# Mutating a minibinder against a SnoaL-like protein

The target was a SnoaL-like domain-containing protein from Streptosporangiaceae.

Target sequence: MRMPDARRLKQRLHDAFNRHDLDEVIQCHSQDAVLVTPAGVAEGHEQIASYYEDLFRGFPDMCMTVWHTILCADPAVTEWLLTGTHTGPFLLPGGQVLEATGRQVALSGTSTCSVGNDKIISHRIYLDQLELYTQLGGRLVFDEQPSPGERRAED

Starting binder sequence: MITEEELKEYELISSNKTKDYELEAYKLKKGDPSILIIKDKDGKIVEEIFRDKSNKEINKIVLEVFNQ

Here is the predicted structure of the unmutated complex.
């Protein structure tokens, strides 16, 4: 039996990600695809390419080891372990660049891909950003209470 | 440490090399849990992690191996 299109495309995406083949990663996505990550949303090939390029620049040895493939057709769902070494610049929320720390990361996560016309149209990534920043040497700090009526931006 | 005979009951899901290690993810041919095998450069198994721990604990074990 042939593997469902979404699972086949997600497998192709994982393989391309692990080769750091930016062109192939992008070609897995439709021109109007939406990538949703804990840090933000990338719409279309240019923004999606920037997301992956920034990852590969910050972690030139980044690798995703698929641990579980959920047996469903669409969306395709995988659970994985993301590993790498922080040897390049990494953009933090709010625009700060964290220069290479030399620290290693290991992060469990999951992601989903929906497919249309043999391309990924929706791609959603879940991982624990607090654990990522902690592994990179960060720590959680709470601000003082905001002024009445003010709401903090999401981190 | 898991033996090669025991691994026959598992299916290899993925395998990737890092600079100093190879990670192999397996699942039981029937059921859960899955297992992550970490091998050194010589192919020797240096860690086995069953997927019955929290993600934080799994991540910590992997980092401890990588920082050895």
């Amino acid at each position: 039996m042939r593997m469902p299109d979404a699972r086949r495309l997600k497998q192709r995406l994982h393989d391309a990600f692990n080769r750091h083949d930016l062109d192939e990663v992008i070609q897995c996505h439709s021109q109007d695809a939406v990538l949703v990550t804990p840090a933000g949303v990338a719409e279309g090939h240019e923004q999606i390419a920037s997301y992956y390029e920034d990852l590969f620049r910050g972690f030139p040895d980044m690798c995703m080891t698929v641990w579980h493939t959920i047996l469903c057709a669409d969306p395709a769902v995988t659970e994985w372990l993301l590993t790498g070494t922080h040897t390049g610049p990494f953009l933090l929320p709010g625009g700060q660049v964290l220069e290479a720390t030399g620290r290693q990361v290991a992060l469990s996560g999951t992601s989903t891909c929906s497919v249309g016309n043999d391309k990924i149209i929706s791609h959603r990534i879940y991982l624990d950003q607090l654990e990522l920043y902690t592994q990179l040497g960060g720590r959680l700090v709470f601000d003082e209470q905001p002024s009445p009526g003010e709401r903090r931006a999401e981190d | 440490m898991i033996t090669e005979e025991e691994l026959k009951e598992y299916e290899l899901i993925s395998s990737n090399k890092t600079k100093d290690y190879e990670l192999e993810a397996y699942k039981l041919k029937k059921g859960d849990p899955s297992i992550l095998i970490i091998k050194d450069k010589d192919g020797k198994i240096v860690e086995e992690i069953f997927r019955d721990k929290s993600n934080k604990e799994i991540n910590k074990i992997v980092l401890e191996v990588f920082n050895q």

All structures and effects on binding were computed, not measured.

The first candidate, I13->E/I35->L, was predicted to bind more strongly than the starting design. In the binder's first strand, I13 had rested against target V66. Glutamate kept that contact, reached target W67 and H68, and hydrogen-bonded to the backbone and side chain of T69, which a hydrocarbon side chain cannot do. Binder L35 only grazed target W67, so E13 seemed the likelier contributor, though neither was tried alone. This candidate became the working design.

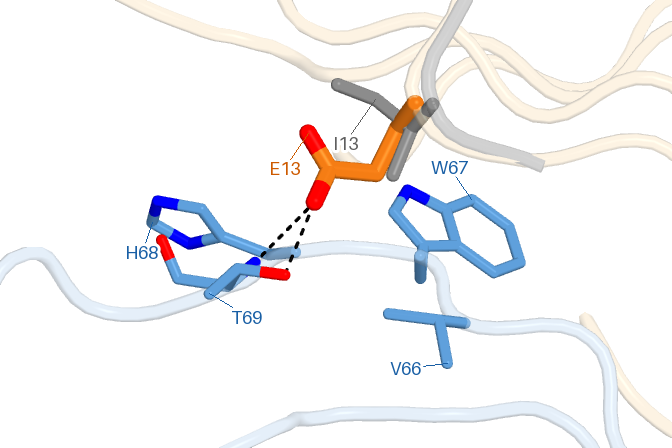
I13->E beside target V66, W67, H68 and T69, with the old side chain gray, the new one orange and target residues blue. Throughout, dashed lines are the polar contacts of just the one model drawn; only those that persist from model to model count as bonds in the text.

Against the working design, L36->Q/R51->V was far weaker in predicted binding. Binder L36, in the third strand, and R51, in a loop, had both lain against target W67, and the arginine had formed a salt bridge with target E79. No reliable pose emerged, but losing nonpolar cover for the tryptophan along with a charge pair was a plausible cause.

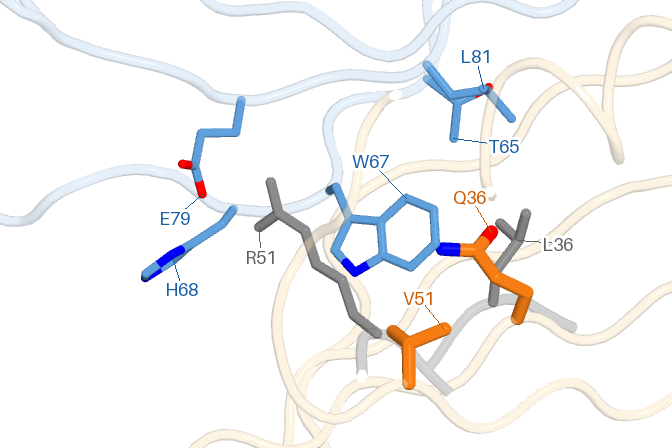
L36->Q/R51->V laid onto the earlier pose, near target W67, E79 and L81.

The R51->L/V62->N candidate was expected to bind far less tightly than the working design. It also removed the salt bridge, and it put a polar amide in the binder's second helix where valine had met the nonpolar target residues L81 and A106. Either could have been costly, but the new contacts were too uncertain to read.

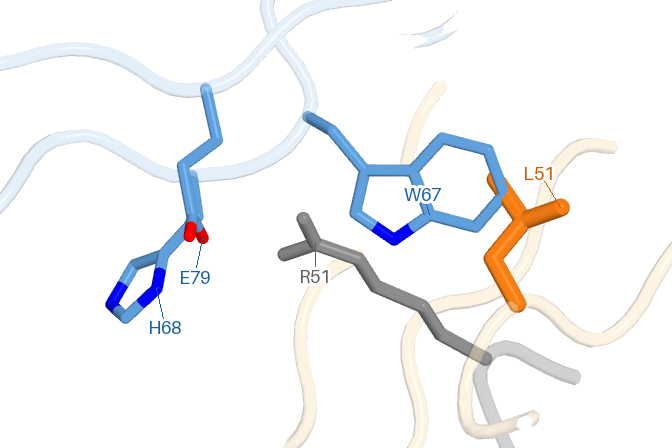
R51->L laid onto the earlier pose, near target W67, H68 and E79.

With E13->F/K27->Y/S34->Y/V62->M, predicted affinity worsened sharply. Binder F13 touched only target H68 and could not hydrogen-bond to T69. Binder Y27, in the second strand, lost the lysine's contact with target H68, and M62 kept target L81 but lost A106. In the third strand, Y34 added target H68 to the serine's W67 contact, evidently without compensating.

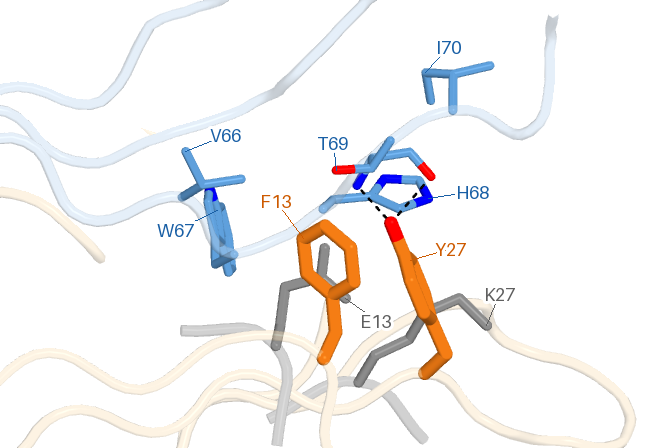
E13->F/K27->Y beside target V66, W67, H68 and T69.

The N16->H/A25->K/V62->I/L63->F form gripped the target less tightly in the model. In the first strand, binder N16 had hydrogen-bonded to target N18, T65 and the M64 backbone, and histidine traded these for a bond to T83. Binder F63 retained only Q135 from the leucine's patch of target Q104, V105, A106 and Q135. These losses may have outweighed the new bonds from binder K25 to the target backbone at V66 and W67. Binder I62 kept the valine's partners.

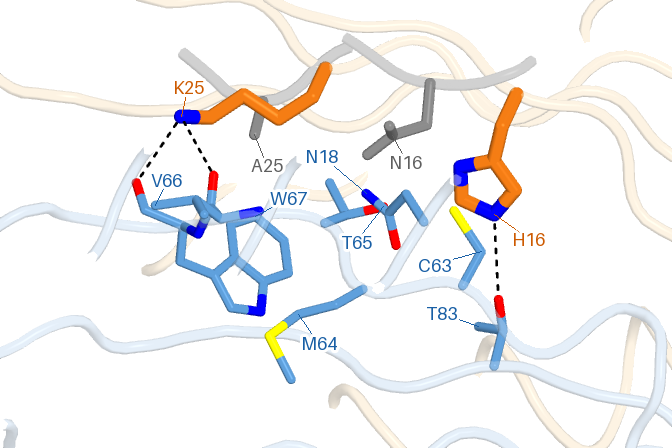
N16->H/A25->K among target N18, M64, T65, V66, W67 and T83.

Modelling S34->V/L36->T/K56->S/V62->I suggested poorer binding. Binder V34 lost the serine's contact with target W67, while T36 still met that ring but offered less nonpolar surface. Binder I62 gained a contact with the ring as R51 lost one, and position 56 still only skimmed target E131. A poorer fit around the tryptophan was one possible explanation.

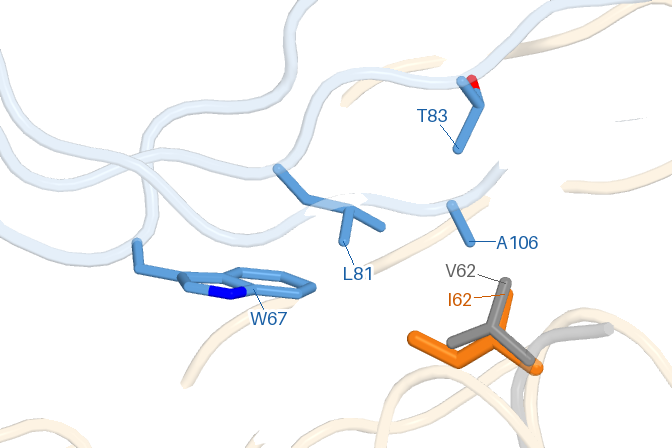
V62->I beside target W67, L81, T83 and A106.

For E13->D/L36->I, computed binding was weaker than that of the working design. Aspartate kept a hydrogen bond to target T69 but lost the bond to its backbone and the contacts with V66, W67 and H68. Binder I36 still touched target W67. The contacts hinted that glutamate's extra length mattered, since the charge was unchanged.

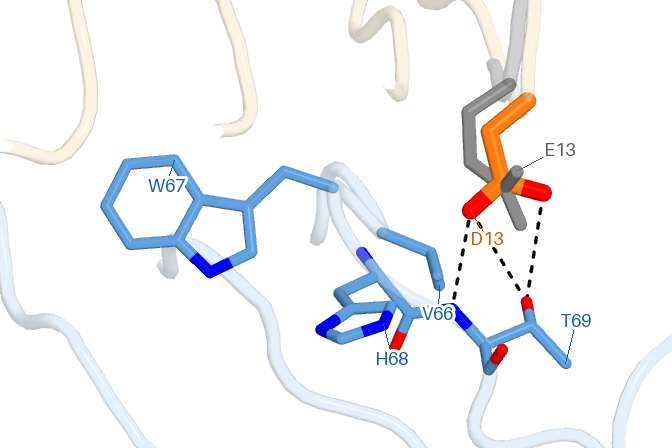
E13->D beside target V66, W67, H68 and T69.

Compared with the working design, S14->E/L63->I was predicted to bind more strongly. Binder E14 preserved the serine's hydrogen bond to the target V66 backbone, and its longer side chain lay against target T65 and H14, hydrogen-bonding to the histidine. Binder I63 kept all the leucine's partners. The added polar contact may have helped, as may the isoleucine's different shape. Both mutations were carried forward.

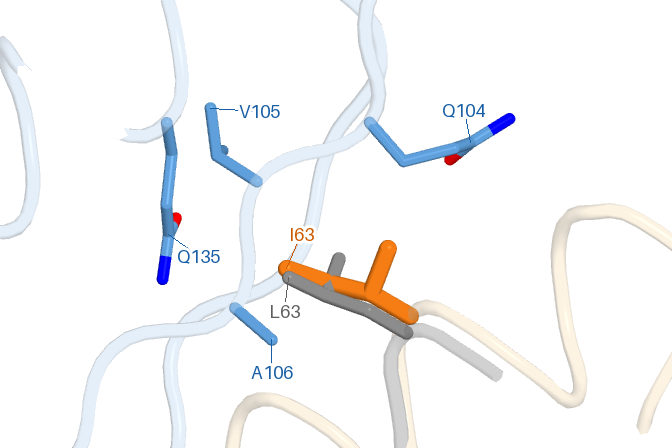
L63->I beside target Q104, V105, A106 and Q135.

The E13->V/A25->G/N55->L/I63->Q candidate was expected to hold the target far less tightly. Binder V13 kept only target V66, giving up the T69 hydrogen bonds. Binder Q63 bonded to the target Q104 backbone but left V105 and A106, which probably suit a nonpolar partner better. Binder G25 remained marginal to the interface, and L55 met target S108 as the asparagine had.

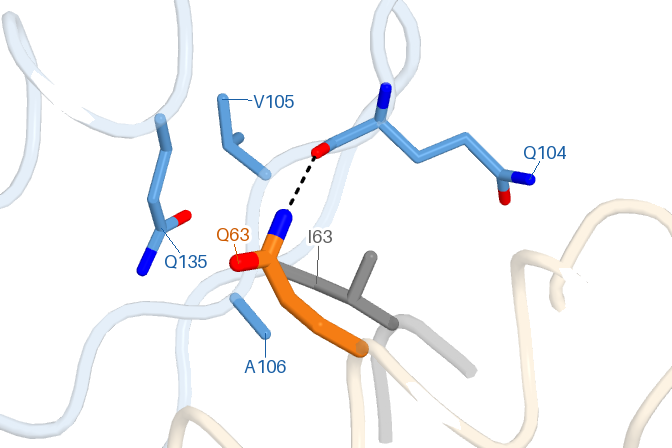
I63->Q beside target Q104, V105, A106 and Q135.

After A25->L/K27->Y, computed affinity fell steeply. Leucine pressed against target W67, which alanine had only brushed, but tyrosine again lost the contact with target H68. Binder E13 also came away from target V66, W67 and H68, suggesting that added bulk on the second strand disturbed the seating of the first.

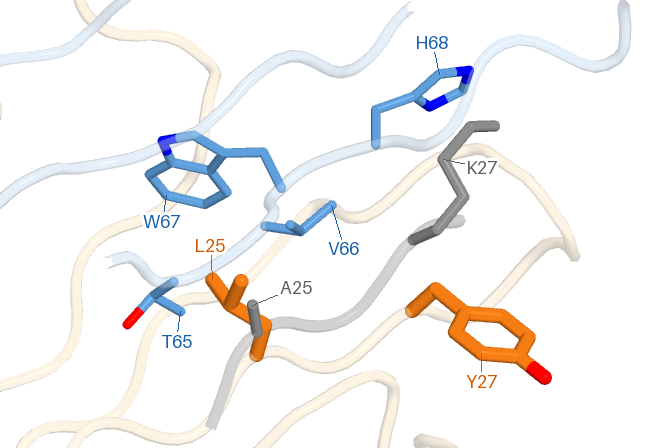
A25->L/K27->Y beside target T65, V66, W67 and H68.

The K27->Q/R51->H/K56->D/N67->I form had a far looser predicted grip. Binder H51 touched target W67 and H68 but made no salt bridge with E79. Binder Q27 scarcely reached target H68, and D56 lost a faint contact with target E131. Near the end of the helix, I67 gained target V105 and Q135, apparently too little to offset these losses.

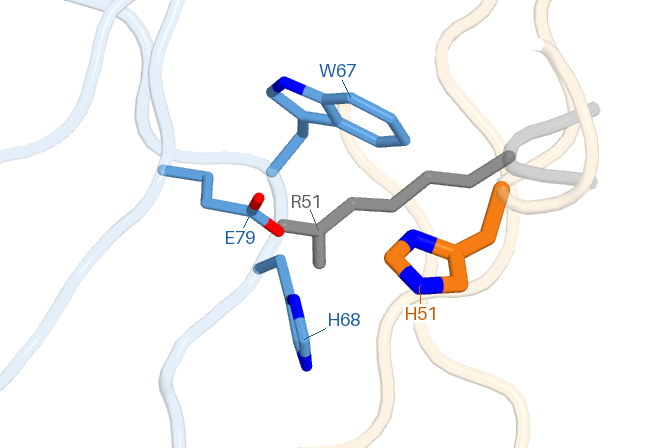
R51->H near target W67, H68 and E79, with the old binder laid onto the new pose.

Calculations on A25->M/R51->N pointed to poorer binding. Methionine turned the alanine's glancing contacts with target T65, V66 and W67 into firm ones, but binder E13 lost its packing, as it had alongside L25. Binder N51 stayed on target W67 but, being short and neutral, could not replace the salt bridge to E79.

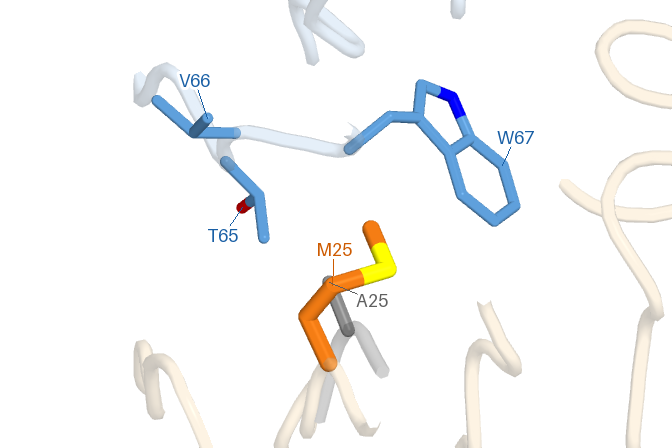
A25->M beside target T65, V66 and W67.

For L23->M/A25->K/S34->D/F66->W, predicted binding was far weaker than that of the working design. Binder L23 and A25 had hardly met the target, whereas S34 had touched target W67 and F66 had rested on target T83 and Q104. New charges near the target tryptophan or a larger ring on the helix might have interfered, but without a dependable pose the cause remained open.

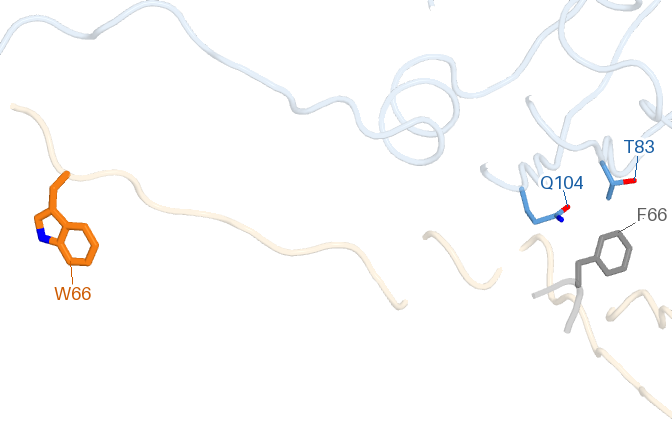
F66->W laid onto the earlier pose, near target T83 and Q104.

Set against the working design, T18->V/K56->Q came out stronger in predicted binding. In the first strand, valine settled against target C63, where threonine had made no lasting contact. In the helix, glutamine lay against target E131, which lysine had only skimmed. Binder K19 also gained a salt bridge to target D61 and hydrogen bonds to T85 and Q104. The contributions could not be separated, and both mutations entered the working design.

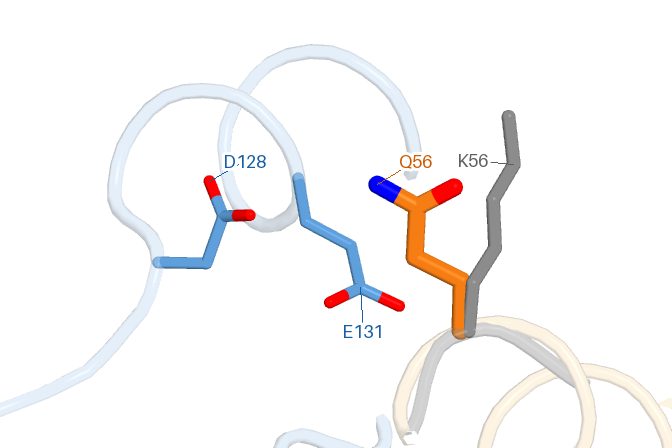
K56->Q beside target D128 and E131.

The L28->N/Q56->E/V62->I/F66->I candidate was expected to bind more tightly than the working design. Binder N28, like the leucine, had no lasting contact, E56 and I62 kept their predecessors' partners, and I66 held target Q104 but released T83. Binder V18 moved from target C63 to T83, while binder A25 settled on target W67 and the backbone of binder Y26 hydrogen-bonded to it. Binder K19 lost its links to target D61 and T85. This mixed exchange did not clearly explain the gain. All four mutations were kept.

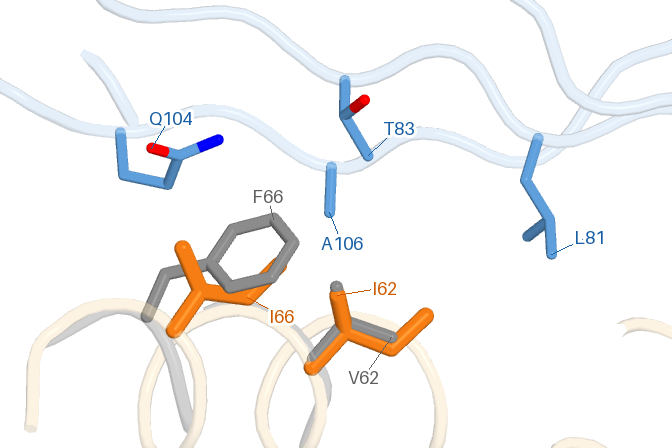
V62->I/F66->I beside target L81, T83, Q104 and A106.

With E13->Q/E14->S, modelled affinity worsened. Although similar in size to glutamate, binder Q13 lost target V66 and the T69 hydrogen bonds, keeping only W67. Binder S14 retained the bond to the target V66 backbone but no longer reached H14 or T65. Both changes were consistent with a preference for long acidic side chains here.

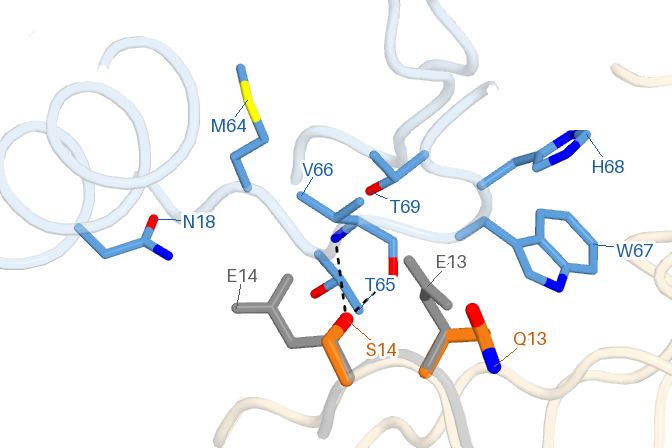
E13->Q/E14->S beside target T65, V66, W67 and T69.

The Y26->G/N59->W form was predicted to grip the target far less tightly. Binder N59 had fitted against target A106 and L107 while hydrogen-bonding to S108, E131 and the A106 backbone, a network that a bulky indole was unlikely to reproduce. Glycine may also have loosened the strand where binder Y26 had bonded to target W67. No trustworthy pose was available to distinguish these explanations.

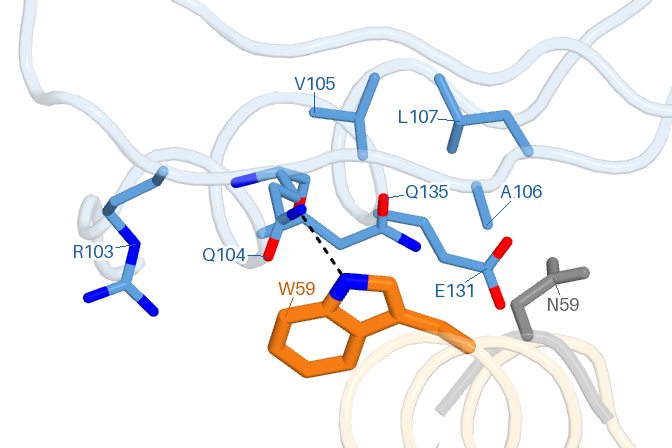
N59->W laid onto the earlier pose, near target A106, L107, E131 and Q135.

The best design overall combined I13->E/S14->E/T18->V/L28->N/I35->L/K56->E/V62->I/L63->I/F66->I. It was predicted to bind far better than the starting design, with a confidently modelled interface.

Final binder sequence: MITEEELKEYELEESNKVKDYELEAYKNKKGDPSLLIIKDKDGKIVEEIFRDKSNEEINKIIIEVINQ

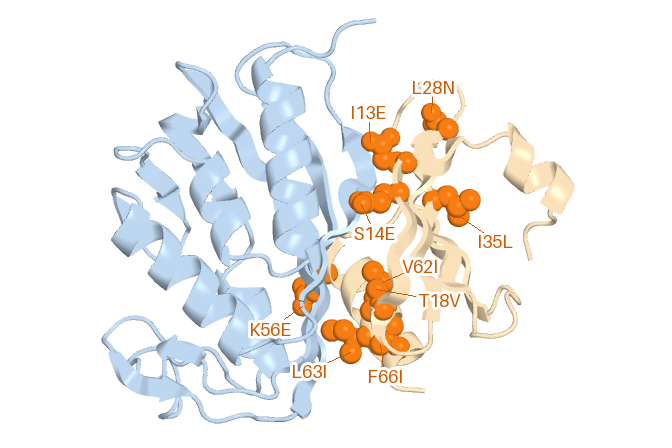
The final complex, with the target pale blue, the binder pale orange and side chains that differ from the start as orange spheres.

The predictions favored a binder that lined the target strand from C63 to T69 with hydrogen-bonding side chains: glutamate at binder position 13 for target T69, glutamate at 14 for target H14 and the V66 backbone, and asparagine at 16 for target M64 and T65. Around target W67, they favored a small alanine at binder position 25, leucine at 36 and arginine at 51, which also paired with target E79. On the binder's helix, the preferred arrangement was N59 bonding to target A106, S108 and E131, followed by branched nonpolar residues at 62, 63 and 66 covering target L81 and Q104 to A106.

The changes to avoid, as predicted, were replacing binder E13 or R51, enlarging A25, putting tyrosine at 27, polar residues at 36, 62 or 63, or large rings at 59 or 63. Because every candidate combined mutations, each of these preferences remained an inference.